The target, a bacterial FCP1 homology domain-containing protein: MSYQKFETVYLSPLGKTWIFDLDGTLVKHNGYKMDGKDSLLPGVAQFFKQISDNDFVLIITARAAEWKDNTVAFLIENGIRFNHIIFDAPHGERILINDRKNSGLSTAYAINTKRDEFLTTAFIIDDKL

The starting design, a 67-residue minibinder: MSDRISNAEMERMLALARRALREMPGSGLDRAAPYRFVKRLSGDTASDDFLRVVAVILQRRLERRRQ

Structure prediction before any mutation:
């Protein structure tokens, strides 16, 4: 039995807010310090091509703000669209809290990936949700 | 400070970087030259934050071209 097979999440057709960590999630953990440059994890570019232009993308990083210009330049040049990026986030947990819809539909998802291995979850739009 | 960047602004950054790469005179080692050039090219229509990011993109492309 494979516990790391593709997990599928069904979403409504409404515009989404995607919230990403940076190091270890989208790019090789601390590559900008250790390798002198960032590099995308495999699968990230393909995933970002599928994010709707109507969706909002937030990136939250513990990187110090002094890395902002280099970080933003890397993301833009590699086709990683985002609407907002927050630097200097604390290193602890990131906790998302939303109310549930009256129908019972979940409106918050939290996914922990393995460091330096991009997300394997499939997100499928179900227009009946 | 607002770190918001629209899709249109990202495309504007990339367009300016492409133009600057085509038009920048002779390669030097002055690290401030990309910023000064993109600032002049933009004609005072862009913020310093915008221009700094474009200058980093330009610098990285110039370095790749020399390799």
């Amino acid at each position: 039995m494979s516990y790391q097979k593709f997990e599928t999440v069904y979403l409504s057709p409404l515009g989404k807010t995607w919230i990403f960590d940076l190091d270890g999630t989208l790019v090789k953990h601390n590559g900008y310090k250790m390798d002198g440059k960032d590099s995308l994890l495999p699968g990230v570019a393909q995933f970002f091509k599928q994010i709707s232009d109507n969706d909002f993308v937030l990136i939250i990083t513990a990187r110090a703000a002094e890395w902002k210009d280099n970080t933003v330049a890397f993301l833009i040049e590699n086709g990683i669209r985002f609407n907002h990026i927050i630097f200097d986030a604390p290193h602890g947990e990131r906790i998302l809290i939303n109310d549930r819809k009256n129908s019972g539909l979940s409106t918050a998802y939290a996914i922990n990936t393995k460091r330096d291995e991009f997300l394997t979850t499939a997100f499928i739009i179900d227009d009946k949700l | 400070m607002s770190d918001r960047i629209s899709n249109a602004e990202m495309e504007r950054m990339l367009a300016l970087a492409r133009r600057a790469l085509r038009e920048m005179p002779g390669s030097g080692l002055d690290r401030a030259a990309p910023y000064r050039f993109v600032k002049r090219l933009s004609g005072d229509t862009a913020s310093d934050d915008f221009l700094r990011v474009v200058a980093v993109i330009l610098q990285r492309r110039l370095e790749r071209r020399r390799q």

The site centred on a target helix running from Lys68 to Glu77, with nonpolar Ala73 and Ile76 between its charged ends, and continued into the loop and strand from Arg81 to Ile85. The binder laid its third helix along that helix, while its first helix and N-terminal loop covered Ile76 and the stretch beyond. All structures and outcomes here were computed, not measured.

The first mutant changed binder methionine 10 to phenylalanine and arginine 61 to asparagine. Met10 had rested on target Ile76, Arg81 and Phe82, and Arg61 had formed a salt bridge with target Glu77. So altered, the binder was predicted to bind about as before. The ring also reached target Gly79 and Ile80, and Asn61 hydrogen-bonded to Glu77, so broader packing may have offset the lost charge pair. The start remained the working design.

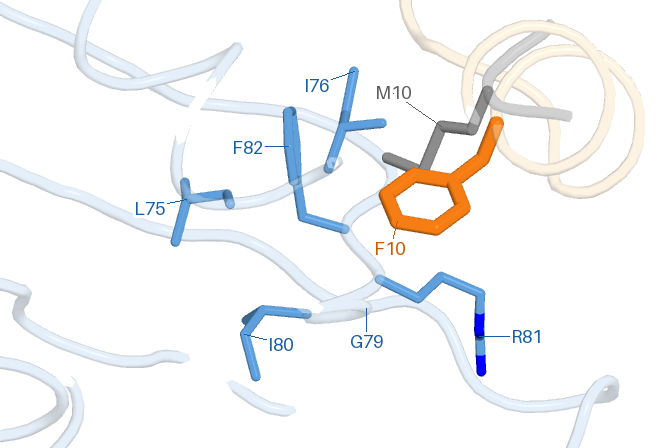
Binder methionine 10 (gray) to phenylalanine (orange), with target residues including Ile76, Arg81 and Phe82 in blue. These views use one predicted model apiece and draw its polar contacts as dashes; the description keeps to bonds found in a majority of the models.

Methionine 10 to phenylalanine was then paired with asparagine 7 to threonine, at a position touching target Arg81. This mutant was expected to bind less avidly than the working design. Thr7 hydrogen-bonded to Arg81, while Phe10 no longer met target Phe82. With gains alongside that loss, the contacts offered no clear explanation.

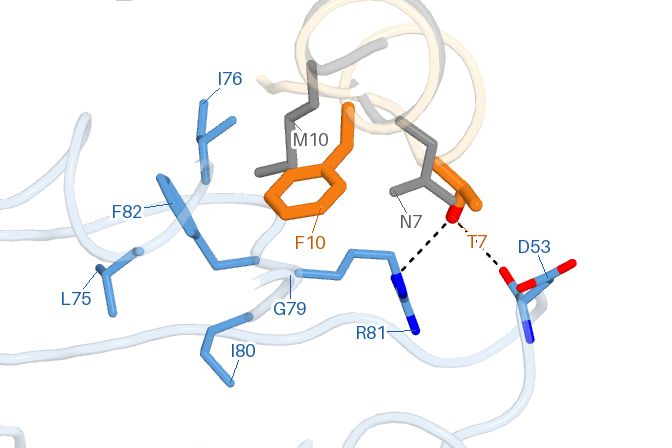
Methionine 10 to phenylalanine and asparagine 7 to threonine, near target Asp53, Ile76 and Arg81.

Next came valine 53 to lysine and arginine 60 to leucine. The valine had covered target Val72 and Ala73, and the arginine had paired with Glu77. Against the working design, the prediction was a far poorer binder, with no reliable placement on the target. A charge on that nonpolar patch was plausibly costly.

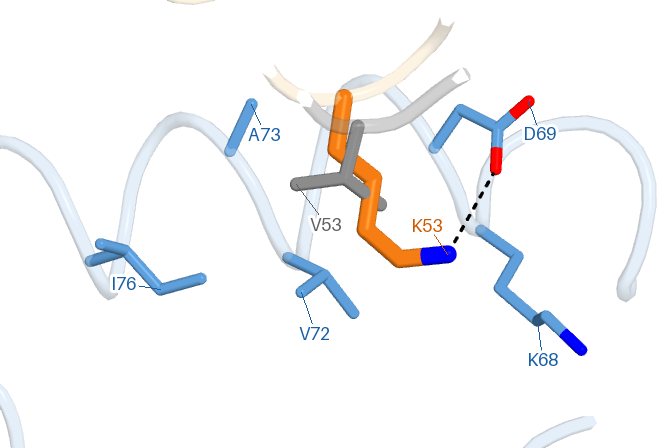
Valine 53 to lysine, facing target Val72 and Ala73.

Methionine 10 to valine shortened the side chain over target Ile76, while valine 56 to asparagine altered one lying against target Asn70 and Ala73. The binder was now predicted to bind much less readily. Its position was uncertain, though I suspect a polar amide suited the Ala73 surface poorly.

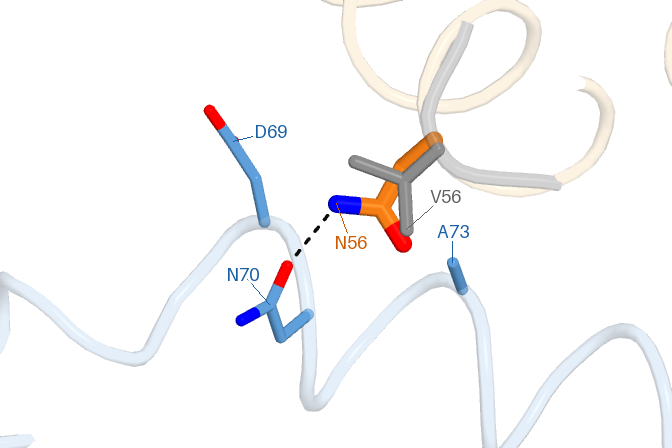
Valine 56 to asparagine, beside target Asp69, Asn70 and Ala73.

Asparagine 7 to proline and leucine 14 to arginine replaced residues touching target Arg81 and Ile76, respectively. The mutant was expected to bind less avidly, and no dependable complex emerged. Proline may have disturbed the start of the first helix, or arginine may have been a poor partner for Ile76.

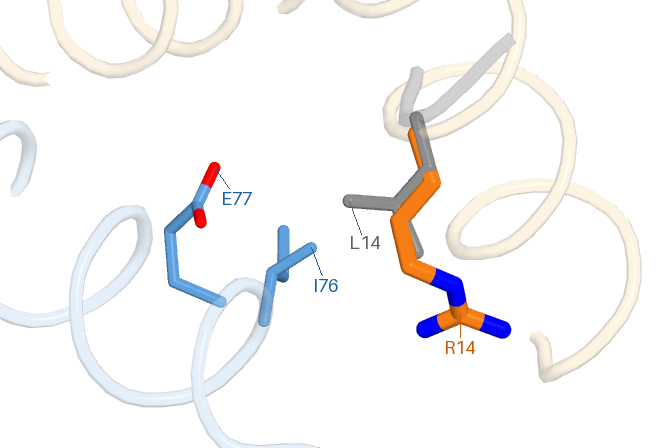
Leucine 14 to arginine, near target Ile76 and Glu77.

Another mutant combined methionine 10 to tyrosine, isoleucine 57 to tryptophan and arginine 60 to histidine, where the old residues had met the target around Ile76, Ala73 and Glu77, respectively. This was predicted to leave a far poorer binder, which could not be placed with confidence. The rings may have crowded a closely fitting interface.

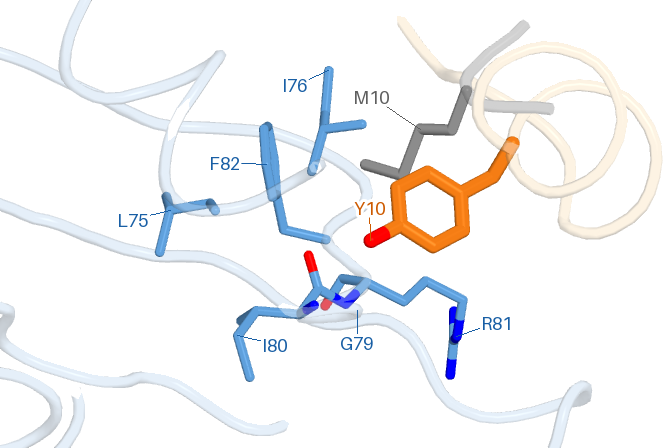
Methionine 10 to tyrosine, among target Ile76, Arg81 and Phe82.

Arginine 60 to alanine and arginine 64 to asparagine both replaced salt-bridge partners of target Glu77. With these substitutions, the binder was predicted to bind less readily. The geometry was unresolved, but reduced positive charge near the glutamate was a reasonable suspect.

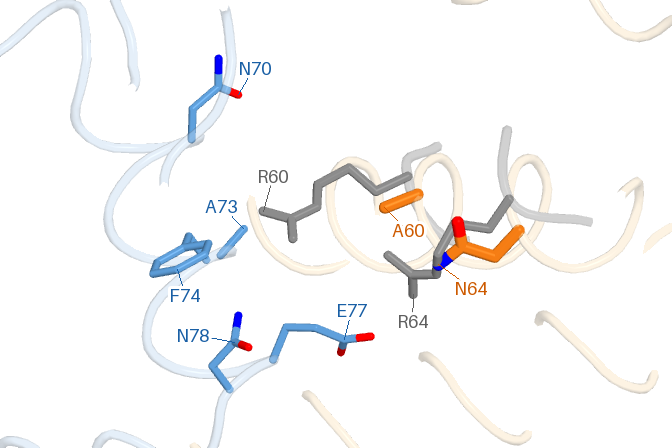
Arginine 60 to alanine and arginine 64 to asparagine, opposite target Phe74 and Glu77.

Leucine 14 to methionine came with arginine 52 to tryptophan. The leucine had touched target Ile76, and the arginine had paired with target Asp69, close to the like charge of Lys68. The mutant was expected to bind far less avidly and lacked a trustworthy bound arrangement. Losing the salt bridge may have outweighed any relief from repulsion.

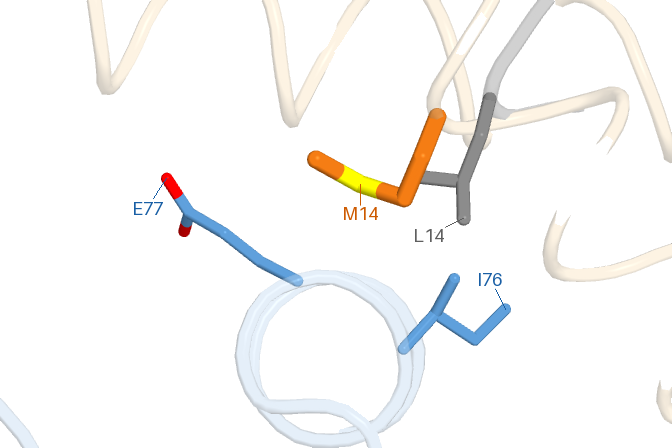
Leucine 14 to methionine, beside target Ile76 and Glu77.

Isoleucine 57 to tyrosine and arginine 64 to glutamate changed partners of target Ala73 and Glu77. Against the working design, the computed result was a much poorer binder, again without a credible placement. Glutamate could have repelled Glu77, and the ring at 57 may have been too bulky.

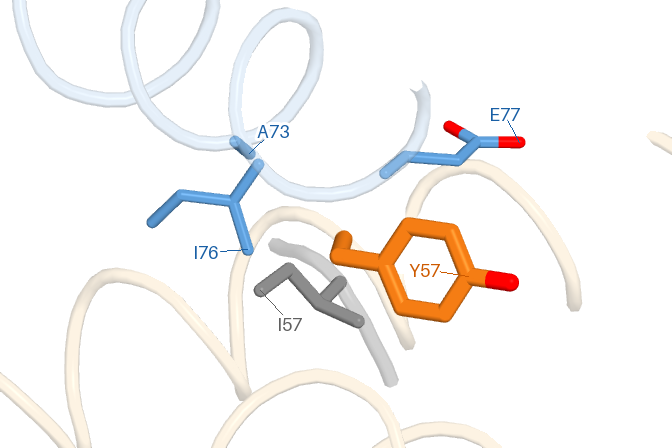
Isoleucine 57 to tyrosine, over target Ala73, Ile76 and Glu77.

Isoleucine 5 to valine trimmed a loop residue resting on target Phe82, and arginine 60 to methionine removed a salt bridge to Glu77. The binder was now predicted to bind more readily, and this became the working design. Val5 only grazed the target, but Met60 lay across Ala73, Phe74 and Glu77, and binder Asp3 gained a backbone hydrogen bond with target Ile85. Flexible, nonpolar packing may have served position 60 better than charge, although neither substitution was tested alone.

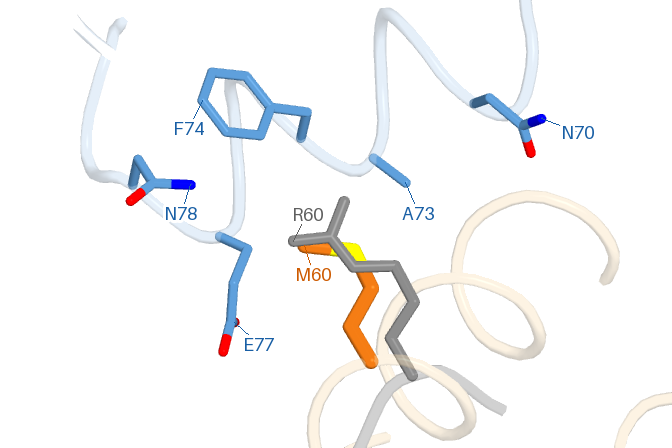
Arginine 60 to methionine, with target Ala73, Phe74 and Glu77.

On that background came arginine 4 to asparagine, valine 53 to asparagine and arginine 64 to tyrosine. Arg4 had hydrogen-bonded to target His84, Val53 had covered Val72 and Ala73, and Arg64 had paired with Glu77. The mutant was expected to bind less avidly. Asn4 shifted to target Asn83 and Asn53 to Ile76, Tyr64 found no lasting partner, and the backbone bond to Ile85 disappeared. Any of these could have contributed.

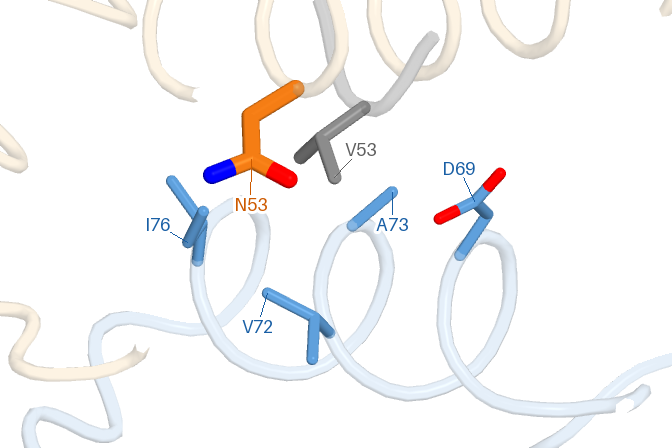
Valine 53 to asparagine, near target Val72, Ala73 and Ile76.

Arginine 4 to methionine and arginine 61 to valine replaced partners of target His84 and Glu77. The pair was predicted to leave a far poorer binder. Both new residues still touched those partners, but without the hydrogen bond or salt bridge, and binder Met60 lost Glu77. Nonpolar contact apparently could not replace the polar interactions.

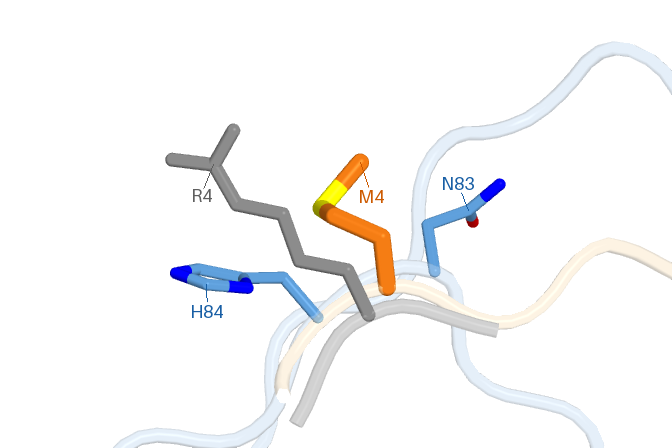
Arginine 4 to methionine, beside target Asn83 and His84.

Arginine 4 to methionine was also tried with asparagine 7 to glutamine and arginine 61 to isoleucine, at positions contacting target His84, Arg81 and Glu77. This binder was predicted to bind much less readily, and its docking was uncertain. Removal of the same arginines suggested a shared cause with the preceding mutant.

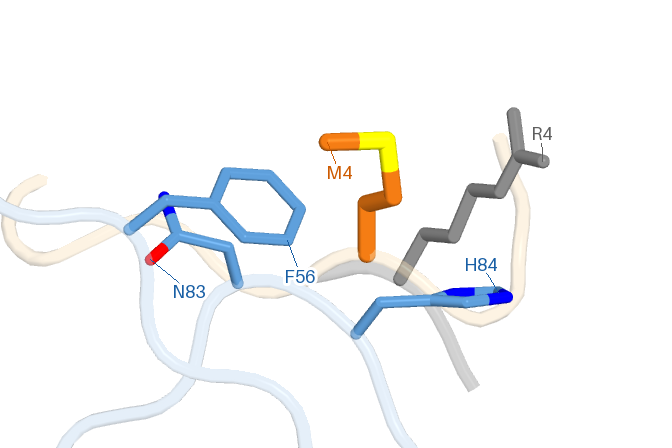
Arginine 4 to methionine, with target Phe56, Asn83 and His84.

Serine 2 to proline and arginine 4 to threonine altered loop residues touching target Lys68 and His84. The mutant was expected to bind less avidly than the working design. Pro2 made no stable contact, Thr4 hydrogen-bonded to the backbone of target Asn83, and binder Asp3 stopped packing against His84 and Ile85. The loop seemed to have loosened from the strand.

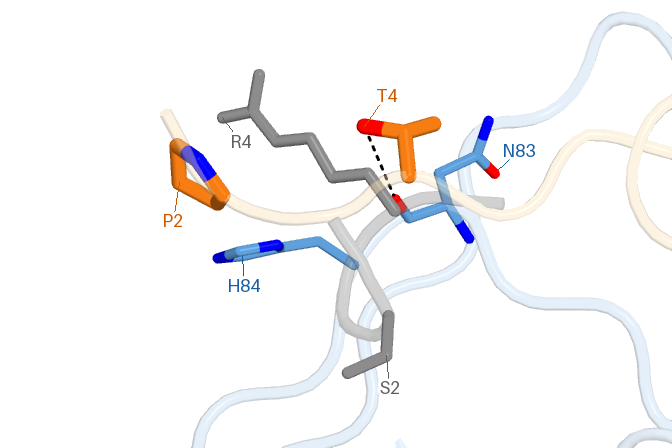
Serine 2 to proline and arginine 4 to threonine near target Asn83 and His84, with the old binder superimposed on the new pose.

Arginine 4 to leucine and arginine 64 to histidine again changed partners of target His84 and Glu77. The prediction was a poorer binder. Leu4 lay against target Phe56 and His84, but His64 made no persistent contact and the backbone bond to Ile85 was lost. The added packing probably did not repay the missing polar bonds.

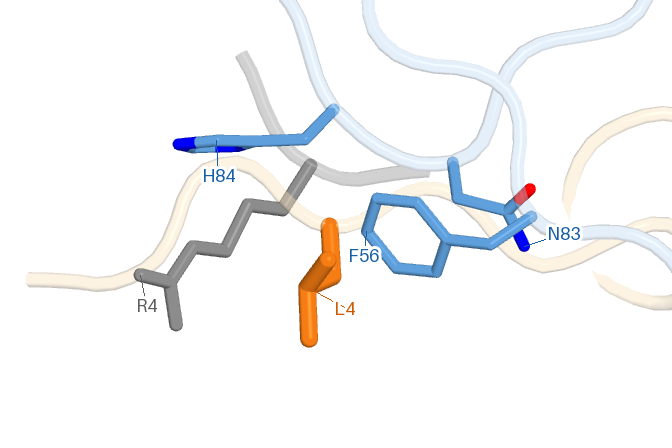
Arginine 4 to leucine, near target Phe56 and His84.

Serine 2 to leucine, methionine 10 to alanine and alanine 32 to glutamate came together. Ser2 had touched target Lys68, Met10 had spanned Ile76, Arg81 and Phe82, and Ala32 had no regular partner. The binder was predicted to bind more readily and became the working design. Leu2 reached target Lys68 and Asp69, Ala10 kept only Ile76, and Glu32 remained unengaged. Binder Asp3 formed a salt bridge with Lys68, and Val5 settled onto Ile76. The N-terminal loop may have seated better, though no single substitution could be credited.

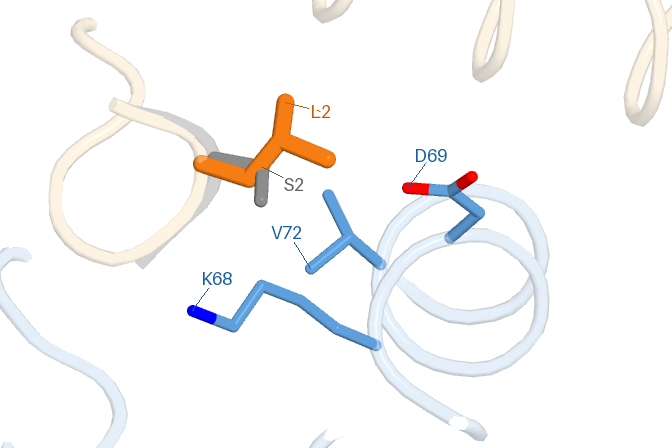
Serine 2 to leucine, beside target Lys68, Asp69 and Val72.

Leucine 14 to arginine and valine 56 to alanine changed the residues lying on target Ile76 and on Asn70 and Ala73, respectively. This mutant was expected to bind far less avidly than the working design. Arg14 still touched Ile76 and hydrogen-bonded to its backbone, but Ala56 hardly reached the target and binder Val5 lost Ile76. Thinner packing along the helix was the likely cost.

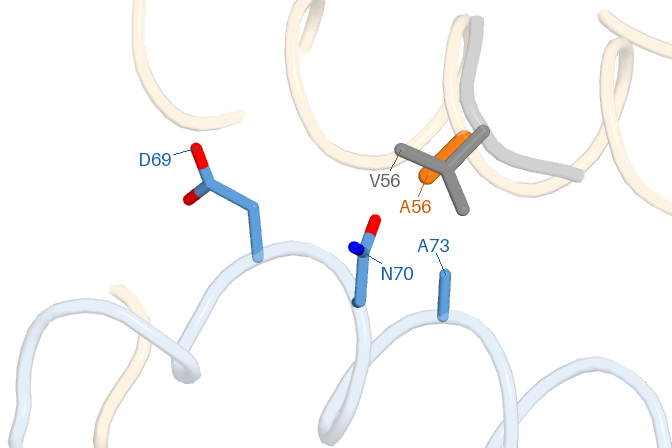
Valine 56 to alanine, opposite target Asp69, Asn70 and Ala73.

The best design overall carried serine 2 to leucine, isoleucine 5 to valine, methionine 10 to alanine, alanine 32 to glutamate and arginine 60 to methionine. It was predicted to bind far better than the start, with a confidently modelled interface.

Its sequence: MLDRVSNAEAERMLALARRALREMPGSGLDREAPYRFVKRLSGDTASDDFLRVVAVILQMRLERRRQ

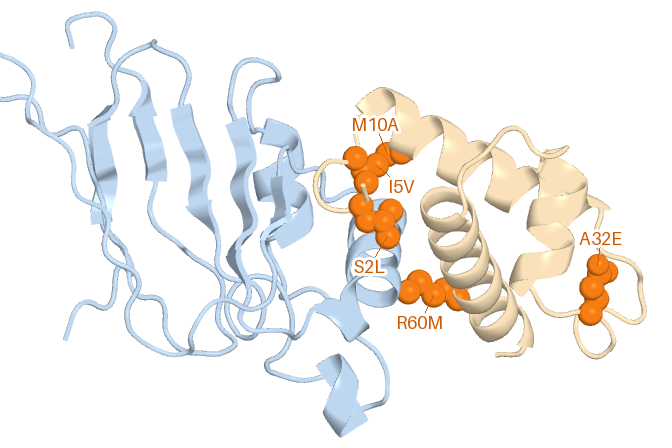
The final complex, with the target pale blue, the binder pale orange and side chains that differ from the start as orange spheres.

Substitutions always came in groups, so preferences at single positions remain inferences. The predictions favored an aliphatic centre, with binder Leu14, Val53, Val56, Ile57 and Met60 covering the target around Ala73 and Ile76, and with valine at 5 and alanine at 10 sufficient beside them. Around this they favored complementary charges: binder Arg52 against target Asp69, Arg61 and Arg64 against Glu77, Glu11 against Arg81, and Asp3 against Lys68. In the binder's loop they favored leucine at 2, arginine at 4 beside target His84, and the backbone bond from Asp3 to target Ile85. They disfavored designs that put polar or charged residues into the centre, placed large rings at 57, shrank Val56, or gave up the arginines at 4, 52 or 64. At 61, a hydrogen-bonding asparagine appeared tolerable, whereas designs with a nonpolar residue there fared much worse.